# Reading a nanobody's interface with a VPS28 C-terminal domain-containing protein

The target is a VPS28 C-terminal domain-containing protein from Enterobacterales.

Target sequence: MTGWHLKLWRKSMLWKRERAATELGVSLRTYKSYENAKEVKRAVGLATVTLSLISMMPTLKTEQVSRERLVQLLGEMTESVNTEG

Starting nanobody binder (each chain is numbered sequentially): DVQLVESGGGLVQAGGSLRLSCAASGFTIGLFNTYWGRQAPGKGREWVSGIANNGGNIAYASSVKGRFTISRDNAKNTLYLQMNNLKPEDTALYYCAKLGANPGKAKSEEGYYYWGQGTQVTVSS

Predicted starting complex, target first:
């Protein structure tokens, strides 16, 4: 996962950098350095998957989503955190 | 399998209103952050508005803020754009979009979107 991919993820969450830094538990300066890096640490990639899942929970509690679609979604979401380290 | 079908476009006079609909199929719209974009003749695609999957975060381009309202009805699996006080510069093909579930595999920002075919909005002066 590159810094550019992290930026795309943050924009997809509709967050400013300040919110993303808070959610990752780092300073704004540290978060900005992540977005500018050629590659981010695996822990950051794992955190983006976790934060995306948390954002889906309200809908998962109220809408019918088939087990098959949910498994497919989770598989797709976790694929990028299984890249070379 | 994933489809997004826009409707509600048409011809309207300046100052008028339109409500666009985007019917989603093949996925649950409330699990994804979803967006409206537009493309005017001879111009590139412009991001217009987005709504977070939990409904807590909504964003607008500065050019439409205060005039357009994005909303989503999860029970109908449908995204909406209410457009008020329309101007001739709002004339464009309007499309809805979602990102794939894995931004980390994206090759470009524009190439990562799932797009509908769009609905034409034409605002006459």

All structures and outcomes here are computed predictions, and none has been confirmed by experiment.

## The binder's loops at the target surface

Trial 1. Suppose G30N, Y35F and G104L are swapped into the binder. Is that an upgrade?

Prediction: No, a downgrade, so the starting design remains the reference, the best design so far.

In CDR1, N30 keeps the backbone hydrogen bond to target T59 and adds a bond to target E63, while position 35 makes no lasting contact either way. In CDR3, L104 rests against target M1, H5 and S80 but gives up glycine's backbone bond to H5. Binder N102 also loses its bond to target S80. These losses may outweigh the gains, though no single change can be blamed.

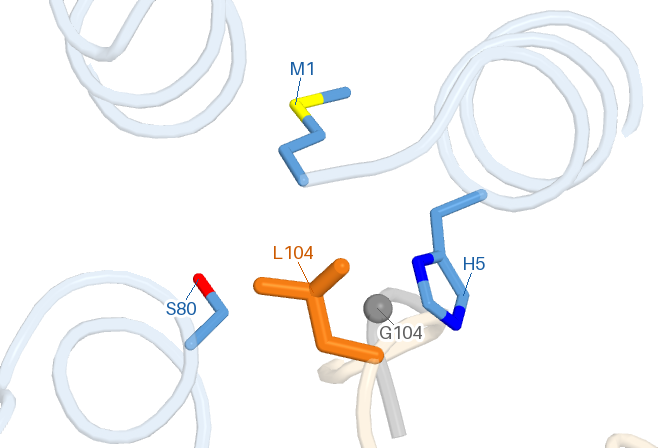
G104L beside target M1, H5 and S80, with the old side chain gray, the new one orange and target residues blue. Each close-up shows one of several predicted models, with close polar atoms joined by dashes; the text goes by what most predictions agree on, which may be fewer bonds.

Trial 2. Would K105L count as an affinity-maturing change?

Prediction: No, modelled affinity stays flat, and the reference keeps K105.

This CDR3 lysine forms a salt bridge with target E79. Leucine cannot pair with the charge, but it lies against target E79 and S80, and binder N102 gains a hydrogen bond to the backbone of target M77. The bridge seems either minor or replaceable.

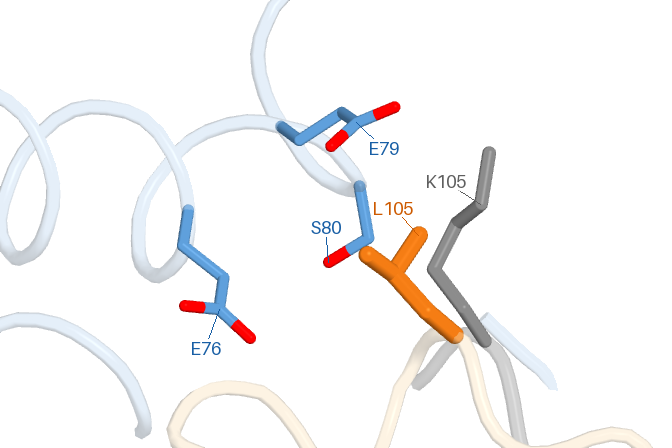
K105L with target E76, E79 and S80.

Trial 3. What would you expect if Y35G were applied to the binder?

Prediction: Expect roughly unchanged binding. The reference keeps Y35.

Neither tyrosine nor glycine holds a contact from this CDR1 position, which probably explains why the ring is dispensable in this design. Elsewhere, binder Y112 comes to touch target S12.

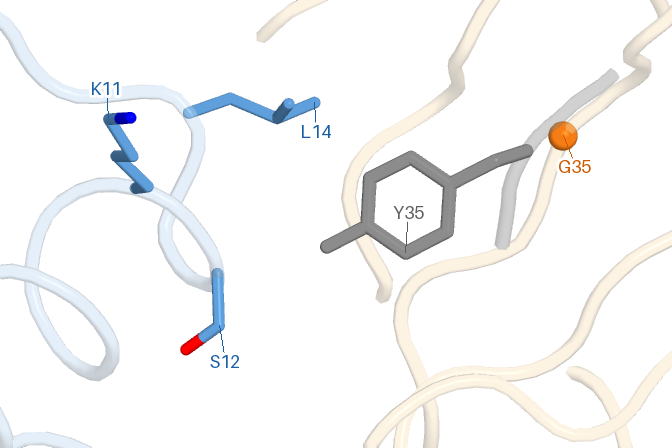
Y35G with target K11, S12 and L14.

Trial 4. Suppose I51V is present. Does the nanobody become a poorer binder?

Prediction: No, it is predicted to be about as good as before, and I51 stays.

Isoleucine and the shorter valine both only graze target L14 from CDR2, so there is apparently little to lose. Binder A101 slips away from target E76 at no evident cost.

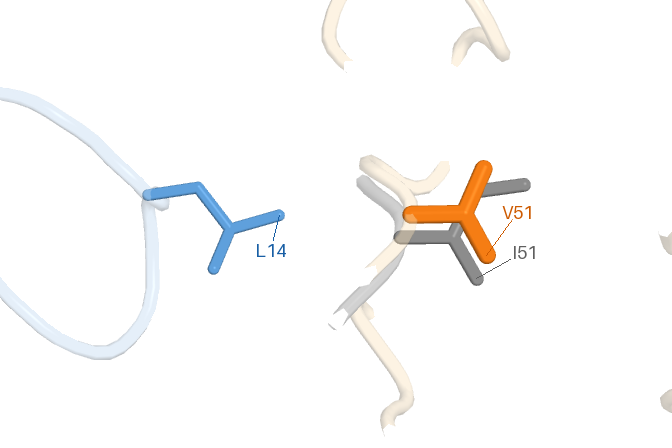
I51V with target L14.

## CDR3 and the target's N-terminal helix

Trial 5. Which direction does affinity move with P103I?

Prediction: Upward in the model, and this variant becomes the reference.

Proline sits against target L8 and W9, whereas isoleucine keeps only W9. The gains lie elsewhere: binder Y35 now meets target S12 and L14, and binder Y112 reaches S12 too. Some contacts go, including the bond from binder N102 to the backbone of target E76. Proline restricts the backbone, so replacing it may let CDR3 and its neighbours settle differently.

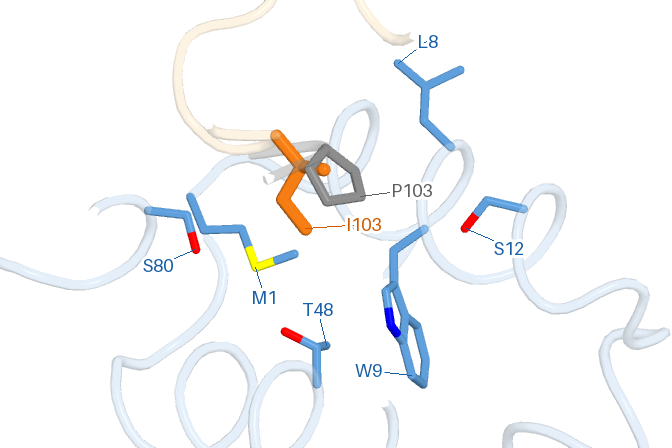
P103I with target residues including L8, W9 and S12.

Trial 6. Does Y112P tend to improve or spoil binding?

Prediction: It tends to spoil predicted binding, so Y112 stays.

The CDR3 tyrosine covers target L8 and S12, and proline holds on to neither. The salt bridge from binder E109 to target K11 also disappears. A broad ring probably suits this helix face, and proline may distort the loop as well.

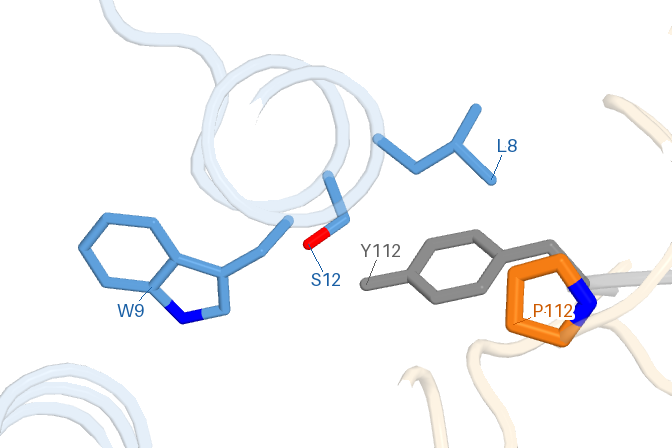
Y112P with target L8, W9 and S12.

Trial 7. Suppose G26R, G50S and A106V go in together. Is that an upgrade?

Prediction: No, a large computed downgrade. The reference stands.

In the reference, G26 in CDR1 and G50 in CDR2 only brush target R69 and L14, respectively, while the backbone of A106 in CDR3 bonds to target H5. The variant cannot be placed reliably on the target, so its contacts offer no explanation. Every change adds bulk, but crowding is only a guess.

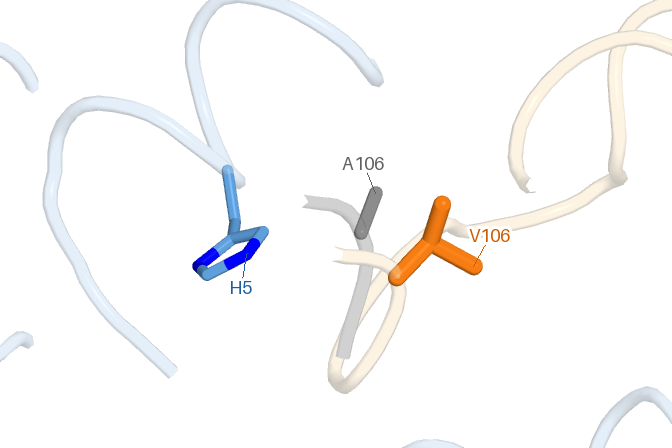
A106V with target H5, the variant laid onto the earlier design's pose.

## CDR1, CDR2 and the surface around target L14, S55 and E76

Trial 8. Would F32Y with N57T be considered affinity-maturing?

Prediction: Yes, the pair matures modelled affinity, and both changes join the reference.

In CDR1, Y32 keeps phenylalanine's contact with target L73, leaves target M56, and now touches and hydrogen-bonds to target E76. Tyrosine plausibly suits this spot by offering a ring to the leucine and a hydroxyl to the acid. In CDR2, T57 stays against target L14 without asparagine's bond to its backbone. This trial cannot divide the credit.

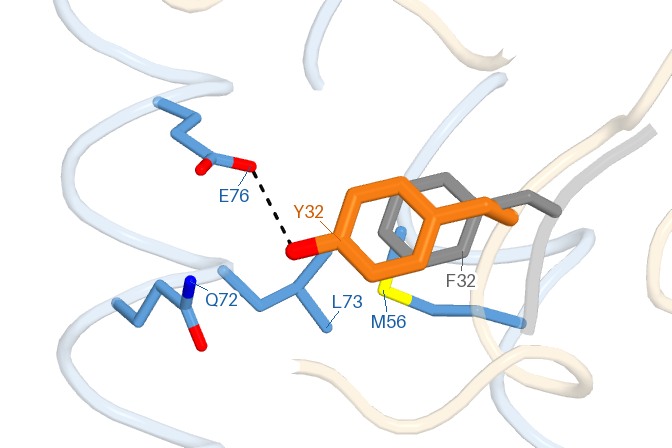
F32Y with target M56, Q72, L73 and E76.

Trial 9. What would you expect from N53T and T57V, both in CDR2?

Prediction: Expect weaker binding, most likely. Neither change is kept.

Binder N53 hydrogen-bonds to target S55 and nestles against S55 and M56. Threonine keeps M56 and bonds to the S55 backbone and target T59, but loses the snug fit at S55. V57 still touches target L14. Farther off, binder G104 and Y112 lose their bonds to target H5 and W9, so part of the cost may fall on CDR3.

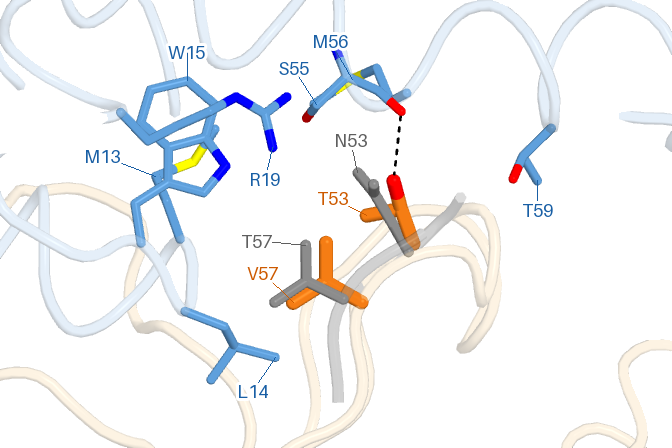
N53T and T57V with target residues including L14, S55, M56 and T59.

## Around target H5, L8 and T59

Trial 10. Suppose CDR3 carries A106L, E109W and Y113L. Does the nanobody become a poorer binder?

Prediction: Yes, a far poorer one in the model, and the reference is unchanged.

L106 retains the backbone bond to target H5. W109 lies against target L8 and K11, but a neutral ring cannot replace glutamate's salt bridge to K11. L113 loses tyrosine's contact with target S12. The missing charge pair is a plausible contributor, though it is not isolated.

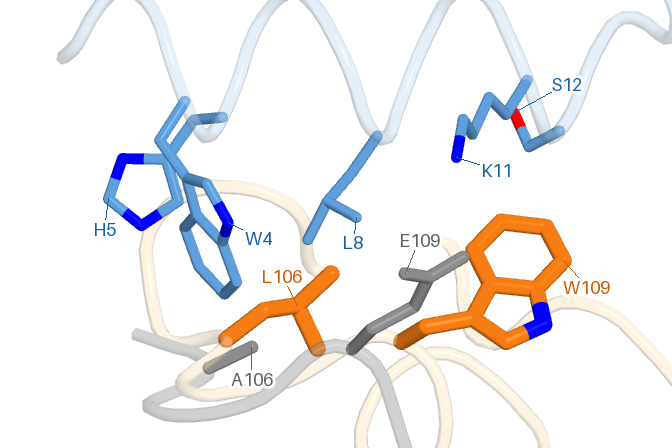
E109W and A106L with target W4, H5, L8, K11 and S12.

Trial 11. Which way does affinity move with G50H, N53G and S108R?

Prediction: Steeply downward, as computed. None is carried forward.

In CDR2, H50 gains contact with target L14, while G53 gives up target S55 and M56 for a backbone bond to target T59. Binder G30 and L31 lose their own hold on T59, suggesting that CDR2 shifts at CDR1's expense. Position 108 in CDR3 only skims target W4, before and after.

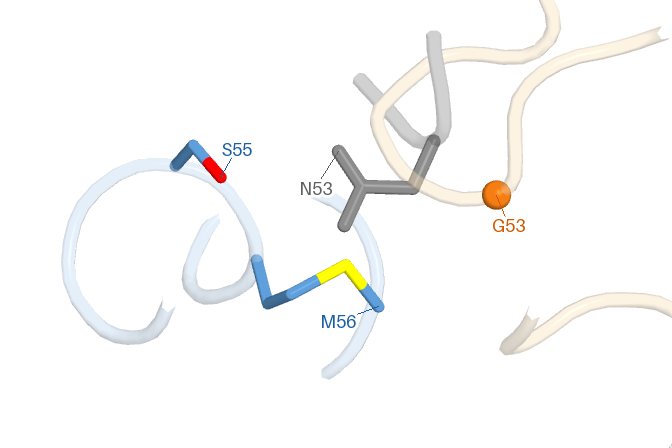
N53G with target S55 and M56.

Trial 12. Do G26W and A106L together tend to improve or spoil binding?

Prediction: They tend to spoil modelled binding, so the reference holds.

W26 loses glycine's backbone bond to target Q72, and its large ring finds little to rest on. L106 keeps the bond to target H5 and adds contact with target W4, yet binder G104 and Y112 lose their bonds to target H5 and W9. Extra bulk may unsettle CDR3, but either change could be responsible.

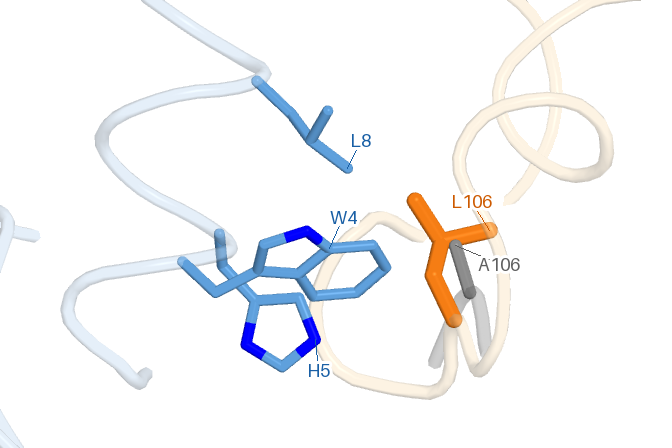
A106L with target W4, H5 and L8.

## Around target R19 and E76

Trial 13. Suppose G56D is swapped into CDR2. Is that an upgrade?

Prediction: No, more of a wash, and the reference stays as it is.

Where glycine has no stable contact, aspartate forms a salt bridge with target R19, and binder T57 bonds to R19 too. Meanwhile, binder G26 loses its bond to target Q72, and binder Y32 and N53 sit less closely against target E76 and M56, respectively. Gains and losses may cancel.

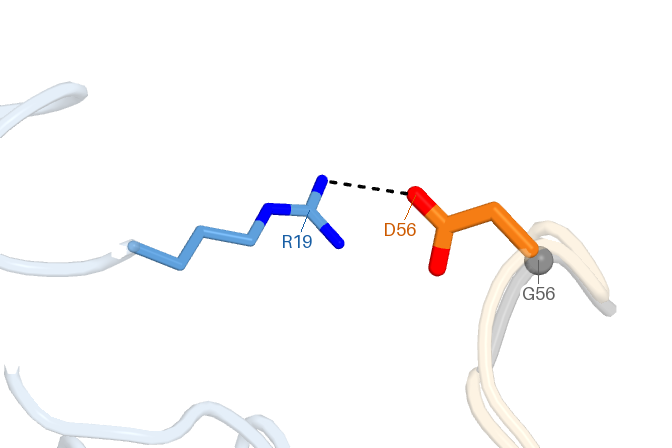
G56D with target R19.

Trial 14. Would F27L, G56D and A101P together count as affinity-maturing?

Prediction: Yes, they mature predicted affinity, and all enter the reference.

D56 again pairs with target R19. Position 27 in CDR1 remains at the fringe of target R69, and position 101 in CDR3 at the fringe of target E76 and E79. Since G56D alone is neutral, the gain seems to need at least one companion. Proline might steady CDR3, but the contacts do not explain the result.

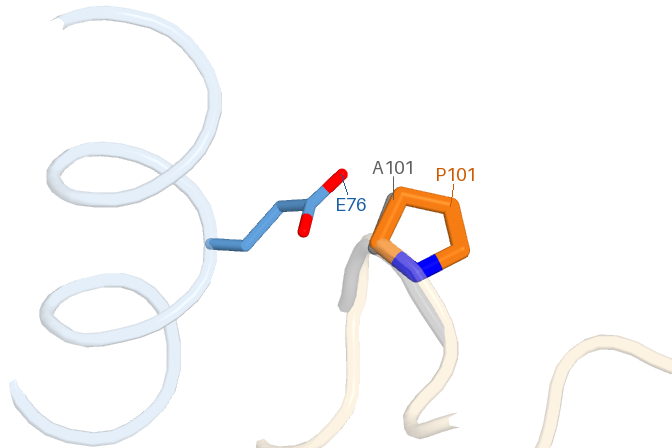
A101P with target E76.

Trial 15. What would you expect with G30N, P101D and K107Q?

Prediction: Expect weaker binding, probably. The reference stands.

N30 preserves the backbone bond to target T59, and position 107 in CDR3 hardly reaches target W4 either way. D101, however, puts a negative charge near target E76, and binder K98 loses its salt bridge to that glutamate. Repulsion is a reasonable inference, though P101D is not tested alone.

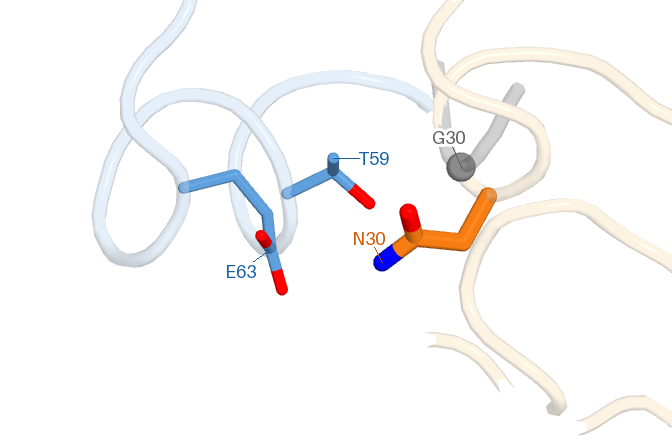
G30N with target T59 and E63.

Trial 16. Suppose Y32A, I51Y and T57V are present. Is this a poorer binder?

Prediction: Yes, it is expected to be far poorer, and none is kept.

A32 loses tyrosine's hold on target L73 and E76, presumably because it is too short. V57 leaves target L14, which Y51 only grazes despite its size. Binder Y35 also parts from target S12 and L14, so the damage appears spread across separate patches.

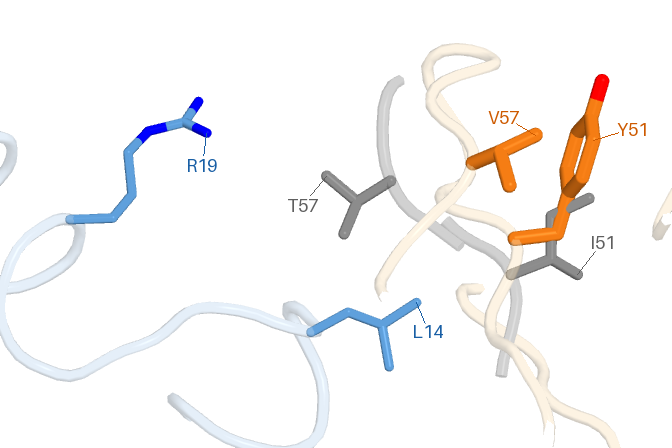
T57V and I51Y with target L14 and R19.

Trial 17. Which direction does affinity move with G30S and Y32F?

Prediction: Downward in the model, so G30 and Y32 stay.

S30 keeps the backbone bond to target T59 and bonds to it through the side chain as well. F32 still meets target L73 but lacks the hydroxyl that bonds to target E76, and the bridge from binder K98 to E76 goes too. This fits a useful role for the hydroxyl, although serine may share the blame.

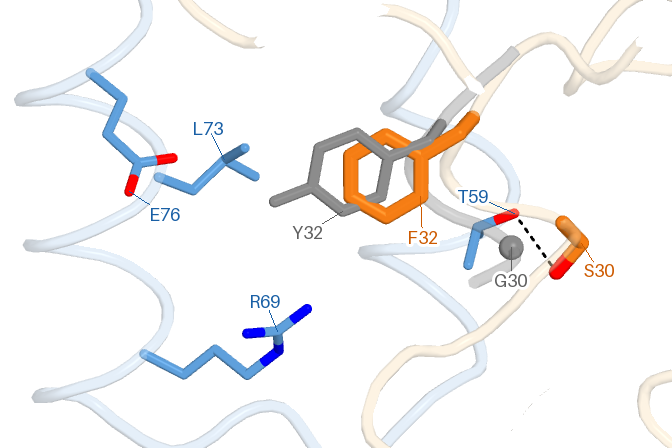
G30S and Y32F with target T59, R69, L73 and E76.

## CDR3 between target H5 and S80

Trial 18. Does G104R tend to improve or spoil binding?

Prediction: It seems to do neither in the model, and G104 stays.

Glycine's backbone bonds to target H5 and E79 give way to arginine's contact with target S80 and a bond to the backbone of target N82. The position can apparently accept a long side chain, perhaps because the new contacts offset the old.

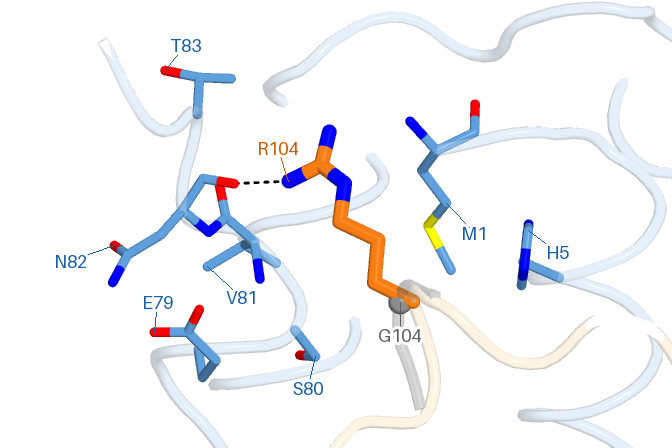
G104R with target residues including H5, E79, S80 and N82.

Trial 19. Suppose A106M and Y113T are swapped in. Is that an upgrade?

Prediction: No, a large predicted downgrade. Neither is kept.

M106 leans on target L8 but loses alanine's backbone bond to target H5. T113 gives up tyrosine's faint touch on target L8 and S12. Binder Y112 also loses its bond to the backbone of target W9, and binder K98 its bridge to target E76, suggesting a wider disturbance of CDR3.

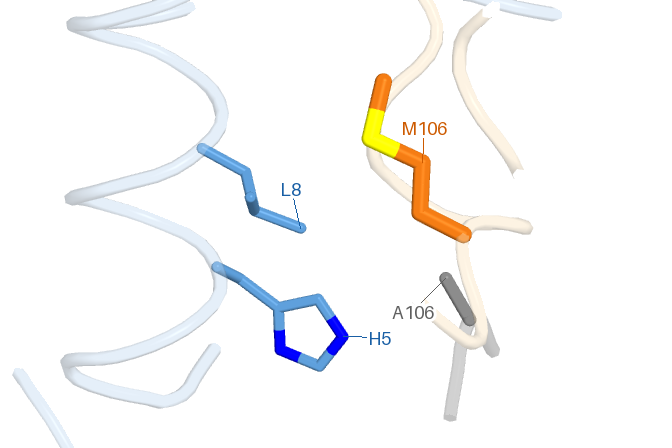
A106M with target H5 and L8.

## The whole interface

The best design overall is the variant from trial 14, which carries F27L, F32Y, G56D, N57T, A101P and P103I. It is predicted to bind far better than the start, and its interface is modelled with confidence.

Final sequence: DVQLVESGGGLVQAGGSLRLSCAASGLTIGLYNTYWGRQAPGKGREWVSGIANNGDTIAYASSVKGRFTISRDNAKNTLYLQMNNLKPEDTALYYCAKLGPNIGKAKSEEGYYYWGQGTQVTVSS

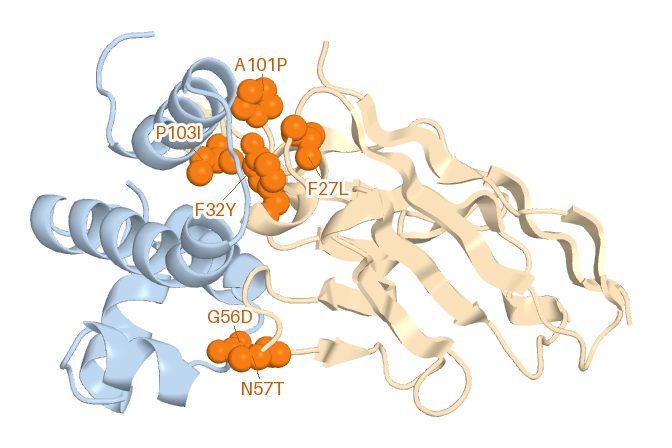
The final complex, with the target pale blue, the binder pale orange and side chains that differ from the start as orange spheres.

What does this target want from a binder? In CDR1, the predictions favor glycine at 30 beside target T59, hydrophobic L31 against target L60, V65 and L73, and tyrosine at 32 spanning target L73 and E76. Binder N33 and Y35 bond to the backbone of target S12, although Y35 is dispensable in the starting design. In CDR2, the favored design places polar N53 at target S55 and threonine at 57 against target L14. Acidic D56 pairs with target R19 but brings no predicted gain alone.

In CDR3, the predictions favor isoleucine over proline at 103, the only gain traced to a single change. They also favor aromatic Y112 over target L8, small A106 beside target H5, and complementary charges, with binder E109 facing target K11 and binder K98 facing target E76. Binder positions 104 and 105 have some latitude, accepting arginine and leucine respectively.

The predictions argue against proline at binder position 112. Less firmly, because these changes come in groups, they disfavor enlarging G26, G30, G50 or A106, replacing Y32, N53, T57, E109 or Y113, and placing an acid near target E76.